# Fitting a nanobody to a bacterial UPF0102 protein

How do you grip a surface where greasy and aromatic side chains lie among positively charged ones? A binder must cover the first kind without stranding the second, and find partners for the backbone groups it buries. That is the problem posed by this site on the bacterial UPF0102 protein UV26_C0029G0009.

Target sequence: MSTPIKKTGAEGEKIAERYLLSRGYKILKRNWFCYAGELDIVAFKHKLIFVEVKTLSRKVGEDPSVMLTRRKRLKWYHTSNYFLLRHWLLGADWRYDFVGVIKDGEKYLLKHYKNISIP

Starting nanobody sequence: QVQLVESGGGLVQPGRSLRLSCAASGYSGDIDSVAWYRQAPGKQRELVASIFLTIVKNYADSVKGRFTISRDNGKNTVYLQMNSLKPEDTAVYYCNVDKLGYWGQGTQVTVSS

Here is the predicted structure of the unmutated complex.
Amino acid sequence: MSTPIKKTGAEGEKIAERYLLSRGYKILKRNWFCYAGELDIVAFKHKLIFVEVKTLSRKVGEDPSVMLTRRKRLKWYHTSNYFLLRHWLLGADWRYDFVGVIKDGEKYLLKHYKNISIP
Amino acid sequence: QVQLVESGGGLVQPGRSLRLSCAASGYSGDIDSVAWYRQAPGKQRELVASIFLTIVKNYADSVKGRFTISRDNGKNTVYLQMNSLKPEDTAVYYCNVDKLGYWGQGTQVTVSS
Repeated sequence: MSTPIKKTGAEGEKIAERYLLSRGYKILKRNWFCYAGELDIVAFKHKLIFVEVKTLSRKVGEDPSVMLTRRKRLKWYHTSNYFLLRHWLLGADWRYDFVGVIKDGEKYLLKHYKNISIP
Repeated sequence: QVQLVESGGGLVQPGRSLRLSCAASGYSGDIDSVAWYRQAPGKQRELVASIFLTIVKNYADSVKGRFTISRDNGKNTVYLQMNSLKPEDTAVYYCNVDKLGYWGQGTQVTVSS
């Protein structure tokens, strides 16, 4: 039996994935995990893109850093670097994107923050 | 019980081509990444090329434009097409998958007049 929180997060990730596909991204991995943490979406468009997805109840300003604590950003940094190391990808180009999926009643709005600073 | 078998090596003249194959068996899941390494006598093993899924490929500078890594869809077989071979490409070539901690016997490539 899944919890309401898990259902909402999974729906948000599917919405983000559909958005990315519609914008010409390829989805390489979903919910990849290792000892250091989890990567929500690993995508590709000209370079590797690590995408963190968060479902929000209300719009949060233009600064995505308020949605990720320093500890979470460091964990994301370490997890993504382990991914790069394990797959011979340290020589590739990569970036970090954040996708906020904003729940507004029964509808969802999406905001894509590209190339954010991580850690 | 994963086994790696490299093949396709040989003796060729400079400027010719060879196609290496890496077959992996006994792997219980999907292989995400594969790399080719080479080792010349008295030298350290060096990374030549890598591929993640079928899309993200990387090459050592010394082989860019001459070598192409690829993999067979739905199979655990990876290829290295080596064109415009040079004497400095002479080495034993090894494949590795998902950073496994062991190696196969390799396949010898010798480029000589």

All structures and binding outcomes here are computed predictions, with no laboratory measurement behind them. Residues are numbered sequentially along each chain, not by an antibody scheme. Every mutation is in the binder, and each variant is compared with the parent, the best design up to that point.

## Around the target's tryptophan

The binder's Ala35, in CDR1, rests against target Trp88, and Leu53, in CDR2, against target Leu28. Would Ala35→Tyr/Leu53→Phe be worth keeping? No, predicted binding falls sharply, and the complex has no reliable arrangement. A tyrosine may take space that the tryptophan needs, though this pair cannot separate the two mutations.

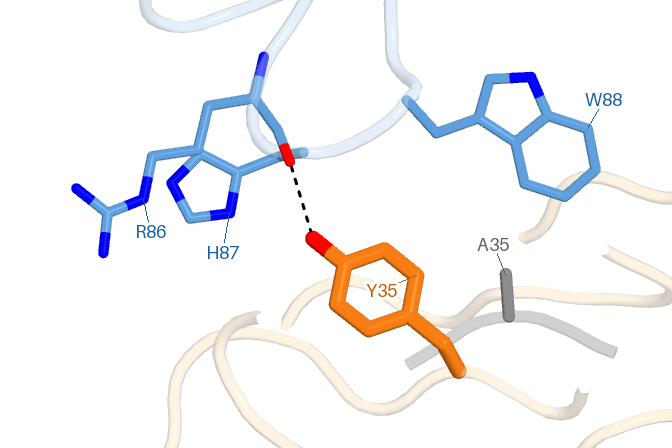
Ala35→Tyr near target Arg86, His87 and Trp88, with the old side chain gray, the new one orange and the target's residues blue. Only one of the repeated predictions is pictured each time, with dashes for its possible hydrogen bonds; the discussion ignores those that don't recur across predictions.

In CDR2, Ser50 touches target Trp88 and hydrogen-bonds to its backbone, while Val56 lies against target Phe44 and Leu89. Which way does predicted binding move with Ser50→Leu/Val56→Ala? Downward. Leucine still meets the tryptophan but cannot make the bond, and alanine loses steady contact. The binder's framework residues Tyr37 and Leu47 also stop packing against Trp88, so both sites probably fit less well.

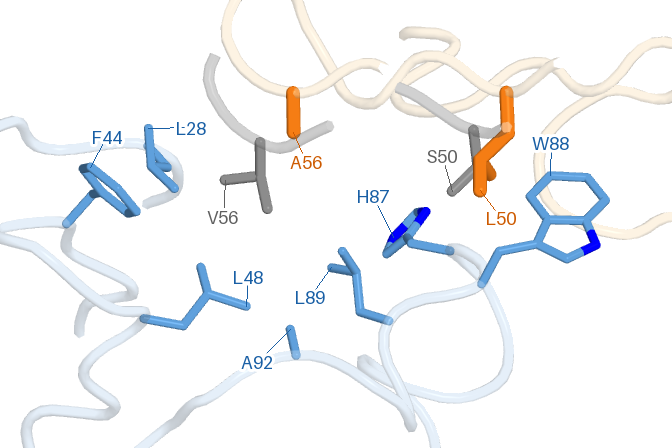
Ser50→Leu/Val56→Ala with target residues including Phe44, Trp88 and Leu89.

The binder's Phe52, in CDR2, sits among target Leu28, Lys29, Phe83, His87 and Leu89. Asp98, in CDR3, hydrogen-bonds through its backbone to target Arg86. Would Phe52→Asn/Asp98→Glu make a better binder? Probably not; the prediction is far worse, with no dependable docking. The likelier cause is putting a small polar amide where a ring filled a largely greasy hollow.

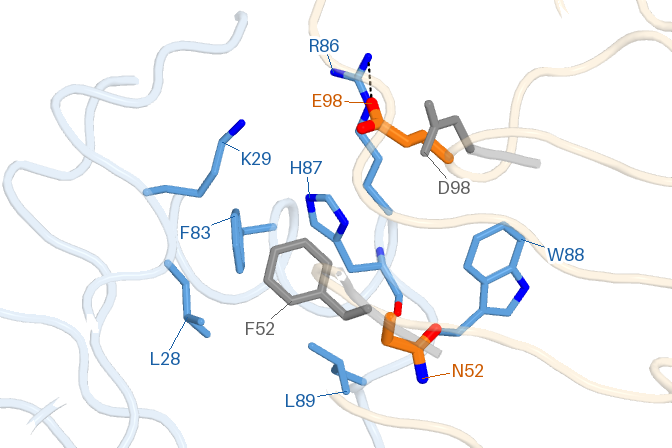
Phe52→Asn/Asp98→Glu with target residues including Leu28, Phe83, Arg86 and Leu89.

## CDR3 and the target's helix

Val97, in CDR3, only grazes target Trp88. Is Val97→Phe worth adopting? Not especially; predicted binding barely changes. The ring gets no better hold on the tryptophan than valine did, which suggests that this side chain points away from the interface. The binder's Asp32 and Ser33 pick up contacts with target His87, to no evident benefit.

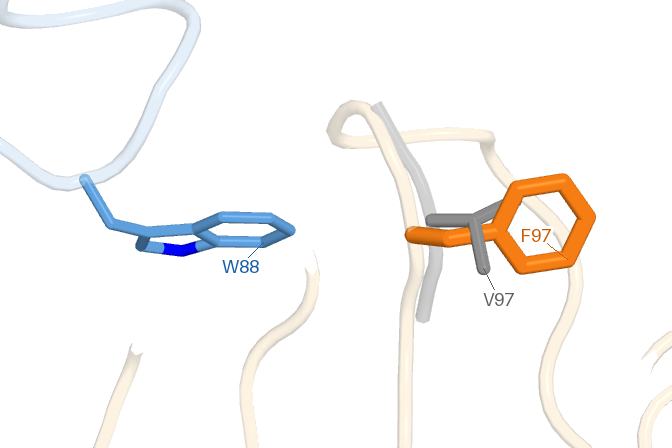
Val97→Phe beside target Trp88.

Next door is Asp98, with its backbone bond to target Arg86. Where does Asp98→Ile take predicted binding? Nowhere; it stays flat. Isoleucine packs against the arginine in place of that bond. The binder's Asn96 and Lys99 lose their packing on Trp88, while Asp32 and Ser33 again engage His87. Gains and losses may cancel, and the negative charge seems dispensable.

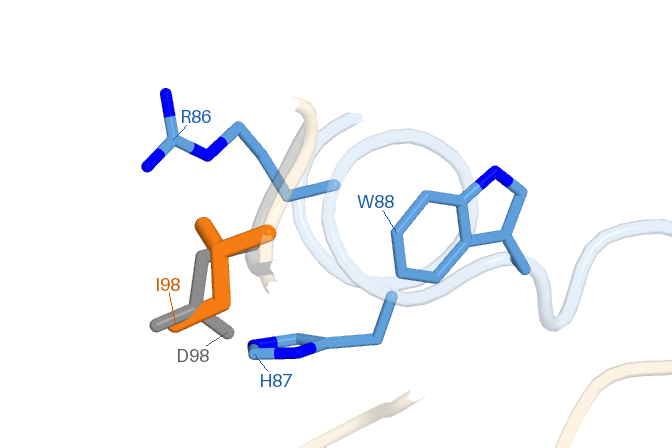
Asp98→Ile near target Arg86, His87 and Trp88.

Lys99, also in CDR3, hydrogen-bonds to the backbone of target Leu85 and lies along Arg86 and Trp88. Would Phe52→Gln/Lys99→Trp, which changes it together with the ring in the hollow, improve the binder? Probably not; it looks far worse, and no trustworthy complex is predicted. Glutamine is a poor substitute for a greasy ring, and rigid tryptophan may not reach the backbone as lysine does. Either could be responsible.

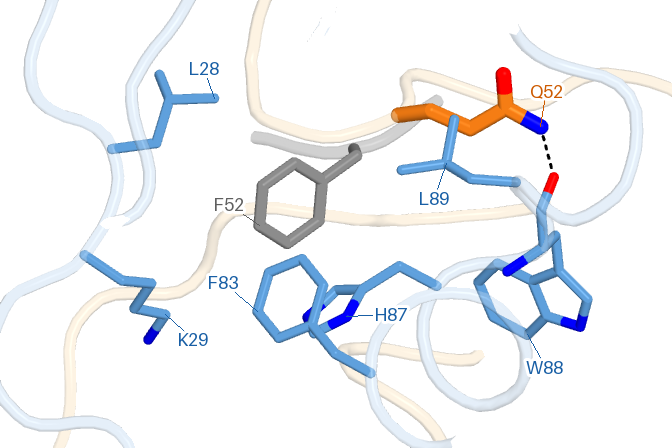
Phe52→Gln among target Leu28, Lys29, Phe83, His87, Trp88 and Leu89.

## Rim and core

The binder's Asp32, in CDR1, forms a salt bridge with target Lys29, and Lys99 holds the backbone of target Leu85. Would Asp32→Glu/Lys99→Arg be worth keeping? Yes, predicted binding improves, and this variant becomes the parent. Both residues keep their charges and their partners, and the binder's Ser33 gains a hydrogen bond to target His87. That bond also appeared in variants that changed little, so the longer reach of the new side chains may matter more.

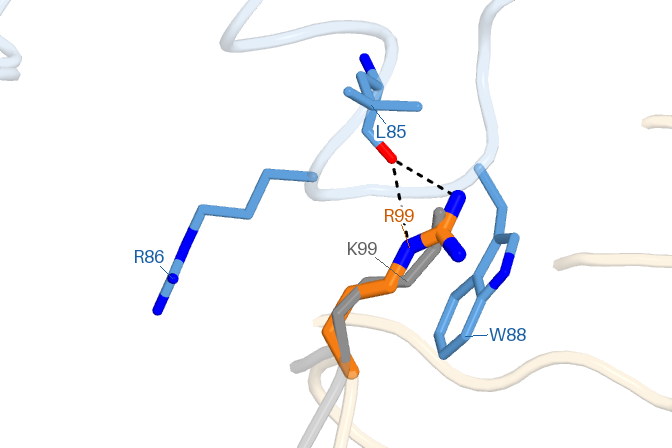
Lys99→Arg beside target Leu85, Arg86 and Trp88.

Back in CDR2, Val56 meets target Phe44 and Leu89, and Asn58 touches target Gly91. In which direction does Val56→Trp/Asn58→Ser move the prediction? Toward weaker binding. The new tryptophan reaches further, adding target Lys47, Leu48 and Ala92, and CDR1 gains hydrogen bonds. But Ser58 makes no steady contact, Ser50 loses its bond to Trp88, and the binder's Ile55 leaves Phe44. The bulky ring may push the loop off its seat.

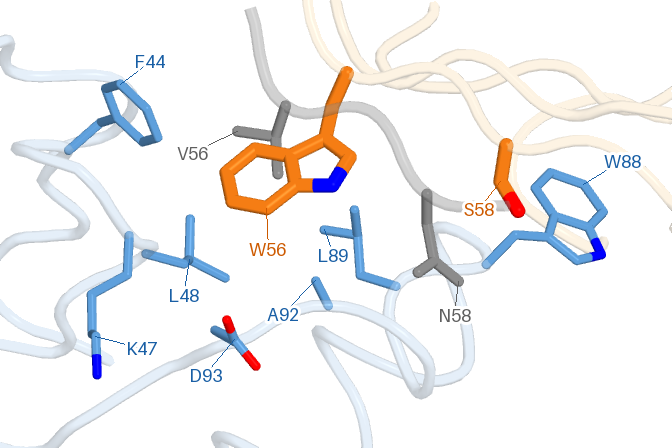
Val56→Trp/Asn58→Ser with target residues including Phe44, Lys47, Leu48, Leu89 and Ala92.

Return to Ala35, whose methyl group touches target Trp88. Would Ala35→Trp alone make the binder better? Probably not; predicted binding is far worse, and the docking becomes uncertain. This time one mutation is responsible. Together with the earlier tyrosine variant, it suggests that alanine's small size leaves room for the target's ring.

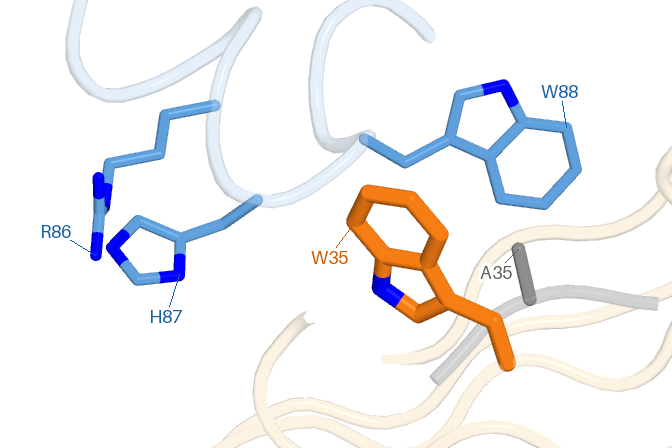
Ala35→Trp near target Arg86, His87 and Trp88.

The binder's Leu53 leans on target Leu28, and Arg99 bonds to the backbone of Leu85. Is there anything to gain from Leu53→Arg/Arg99→His? Not much; predicted binding is about the same. His99 keeps that bond and adds one to the backbone of Arg86, while Asn58 bonds to the backbone of target Trp88 and Ala92. Arg53 bonds to the backbone of Leu28 but brings its positive charge close to target Lys29, which may offset the gains. The parent stays.

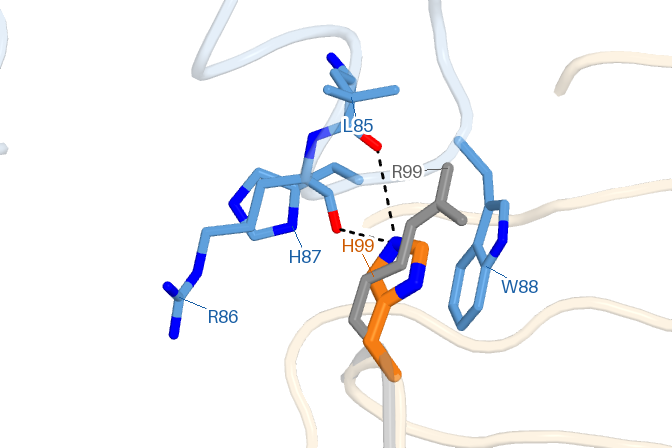
Arg99→His beside target Leu85, Arg86, His87 and Trp88.

## CDR1 beside the tryptophan

Val34, in CDR1, makes only glancing contact with target Trp88. Which way does predicted binding go with Val34→Ile? Neither way; it holds level. Isoleucine is just as marginal a contact, so the extra carbon apparently finds nothing on the target to cover.

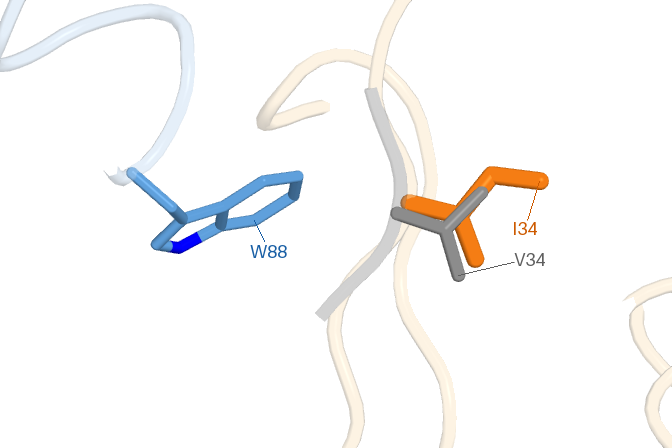
Val34→Ile near target Trp88.

Take the same valine at the fringe of target Trp88. Would Val34→Thr make a better binder? Probably, yes; predicted binding improves, and the mutation is carried forward. Threonine has nearly valine's shape, with a hydroxyl in place of a methyl, and it too scarcely touches the tryptophan. The contacts do not explain this gain, though an effect on the binder's own conformation is possible.

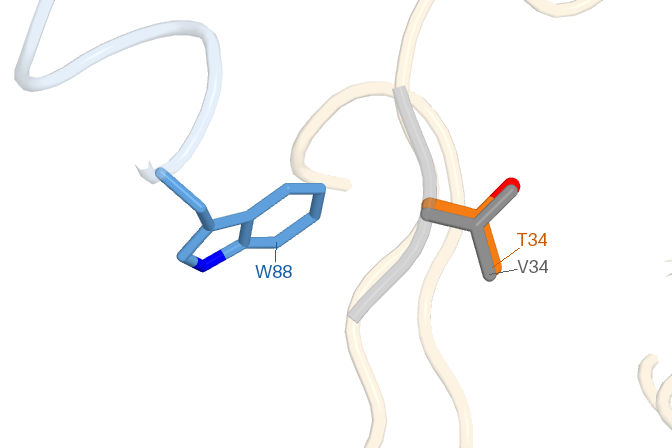
Val34→Thr near target Trp88.

## CDR2 and its surroundings

The binder's Ile55 rests on target Phe44, and Asn58 on target Gly91. Would Ile55→Val/Asn58→Val be worth adopting? Yes, predicted binding improves, and both mutations join the parent. Although smaller, Val55 now meets target Lys26 and Leu28 as well as Phe44, and Val58 covers Leu89, Gly91 and Ala92. Compact greasy side chains seem to let CDR2 settle against the target's strands and loop, though the credit cannot be divided.

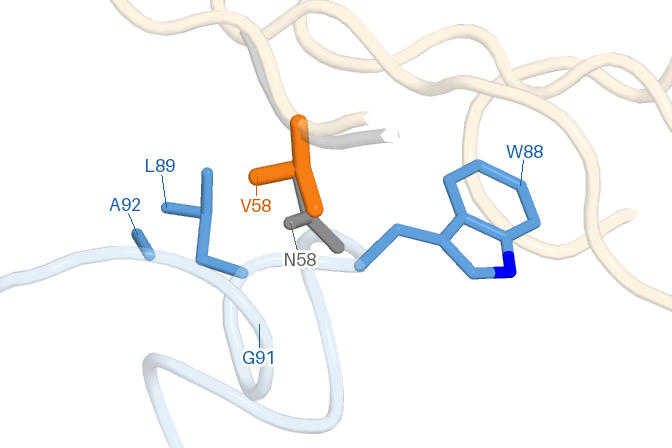
Asn58→Val beside target Trp88, Leu89, Gly91 and Ala92.

Val55 now lies on target Lys26, Leu28 and Phe44, and Arg99 still bonds to the backbone of Leu85. Where does Val55→Trp/Arg99→Phe send predicted binding? Downward. Trp55 finds no new partners for all its size. Phe99 still packs against target Arg86 and Trp88 but has no side-chain donor for the backbone. Lysine, arginine and histidine all made that bond, so its loss is a plausible cause.

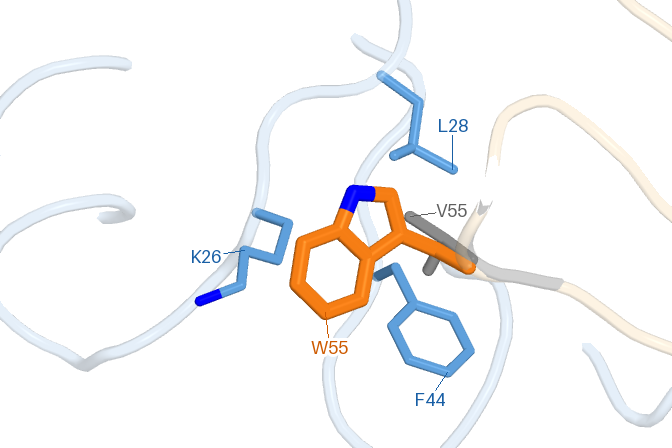
Val55→Trp against target Lys26, Leu28 and Phe44.

The binder's Ser33 hydrogen-bonds to target His87 and touches Trp88, while Val58 covers target Leu89, Gly91 and Ala92. Would Ser33→Thr/Val58→Asn improve matters? Probably not; the prediction looks worse. Thr33 keeps serine's contacts. The restored asparagine bonds to the backbone of Trp88 and Ala92 but gives up Leu89. Greasy packing may be worth more here than hydrogen bonds, which must compete with water, although threonine's added methyl could also cost something.

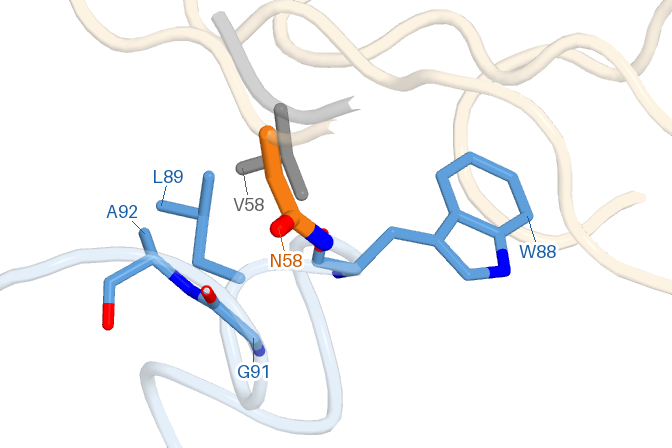
Val58→Asn beside target Trp88, Leu89, Gly91 and Ala92.

Over in CDR3, Val97 still just brushes target Trp88. Is Val97→Ile worth keeping? Not especially; predicted binding hardly shifts. Isoleucine remains at the edge of contact, as phenylalanine did, so extra greasy bulk here apparently has little to work with.

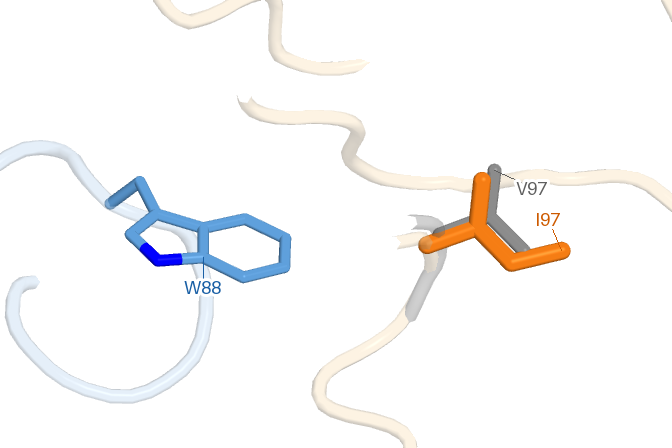
Val97→Ile near target Trp88.

Ser50 retains its bond to the backbone of target Trp88, while Asp98 now only skims Arg86 and Trp88. Which way does predicted binding move with Ser50→Leu/Asp98→Tyr? Steeply downward. Tyr98 packs against both residues, but Leu50 forfeits the backbone bond. The binder's Tyr37 loses its hydrogen bond and packing with Trp88, and Leu47 lets go too. Both variants with Leu50 loosen this framework grip, suggesting that leucine crowds the pocket, though it is never tested alone.

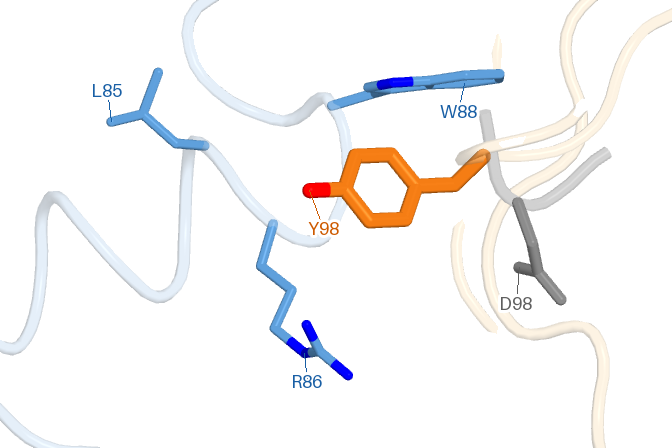
Asp98→Tyr near target Leu85, Arg86 and Trp88, with the old binder laid onto the new pose.

The binder's Phe52 fills the hollow lined by target Leu28, Lys29, Phe83, His87 and Leu89, with Val56 nearby on Phe44 and Leu89. Would Phe52→Ile/Val56→Pro make the binder better? Probably not; it is predicted to be far worse, with no convincing bound arrangement. Isoleucine is greasy but lacks a broad flat face, and proline may distort the CDR2 backbone. Either could undo the fit.

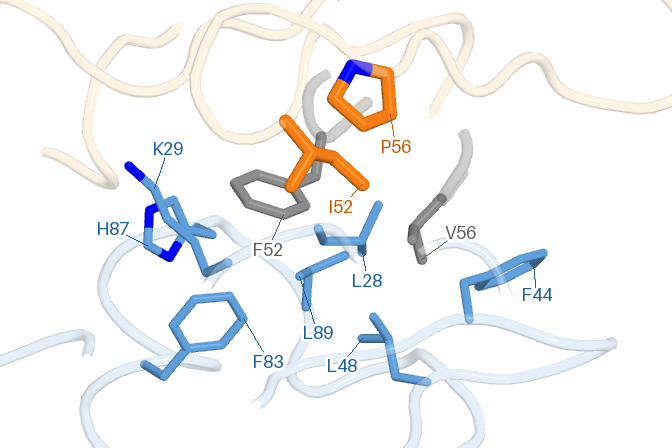
Phe52→Ile/Val56→Pro with target residues including Leu28, Phe44, Phe83 and Leu89.

## What this target asks of a binder

The best design overall carries Asp32→Glu/Val34→Thr/Ile55→Val/Asn58→Val/Lys99→Arg. It is predicted to bind far better than the starting nanobody, and its interface is modelled with confidence.

Final sequence: QVQLVESGGGLVQPGRSLRLSCAASGYSGDIESTAWYRQAPGKQRELVASIFLTVVKVYADSVKGRFTISRDNGKNTVYLQMNSLKPEDTAVYYCNVDRLGYWGQGTQVTVSS

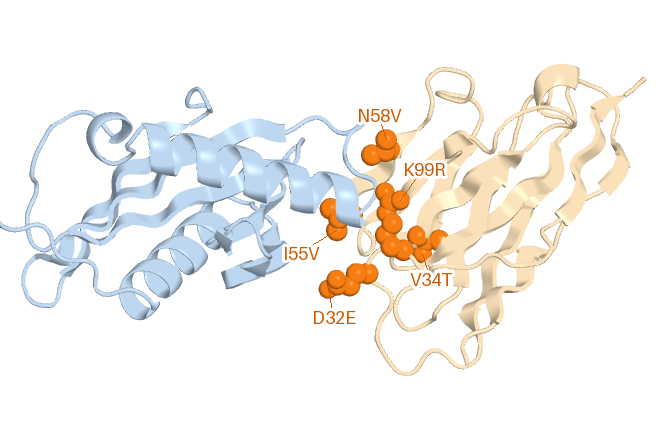
The whole final complex, with the target pale blue, the binder pale orange and the side chains that differ from the start as orange spheres.

The predictions favor a snug pocket for target Trp88. Small residues at binder positions 35 and 50 appear to leave it room, Ser50 and Tyr37 supply hydrogen bonds, and Ser33, Leu47 and Asn96 complete the wall. They also favor phenylalanine at 52: every variant that replaces it fares far worse, although each carries another mutation too. Around that ring, compact valines at 55, 56 and 58 suit the greasy surface formed by target Leu28, Phe44 and Leu89.

At the rim, the predictions favor an acid at 32 facing target Lys29 and a hydrogen-bond donor at 99 for the backbone of target Leu85, with glutamate and arginine the preferred pair. Threonine is favored at 34 for reasons the contacts leave open, while added bulk at 97 brings nothing. On this computed evidence, avoid large rings at 35, 55 and 56, leucine at 50, loss of the ring at 52, and a side chain at 99 that cannot hydrogen-bond to the target's backbone.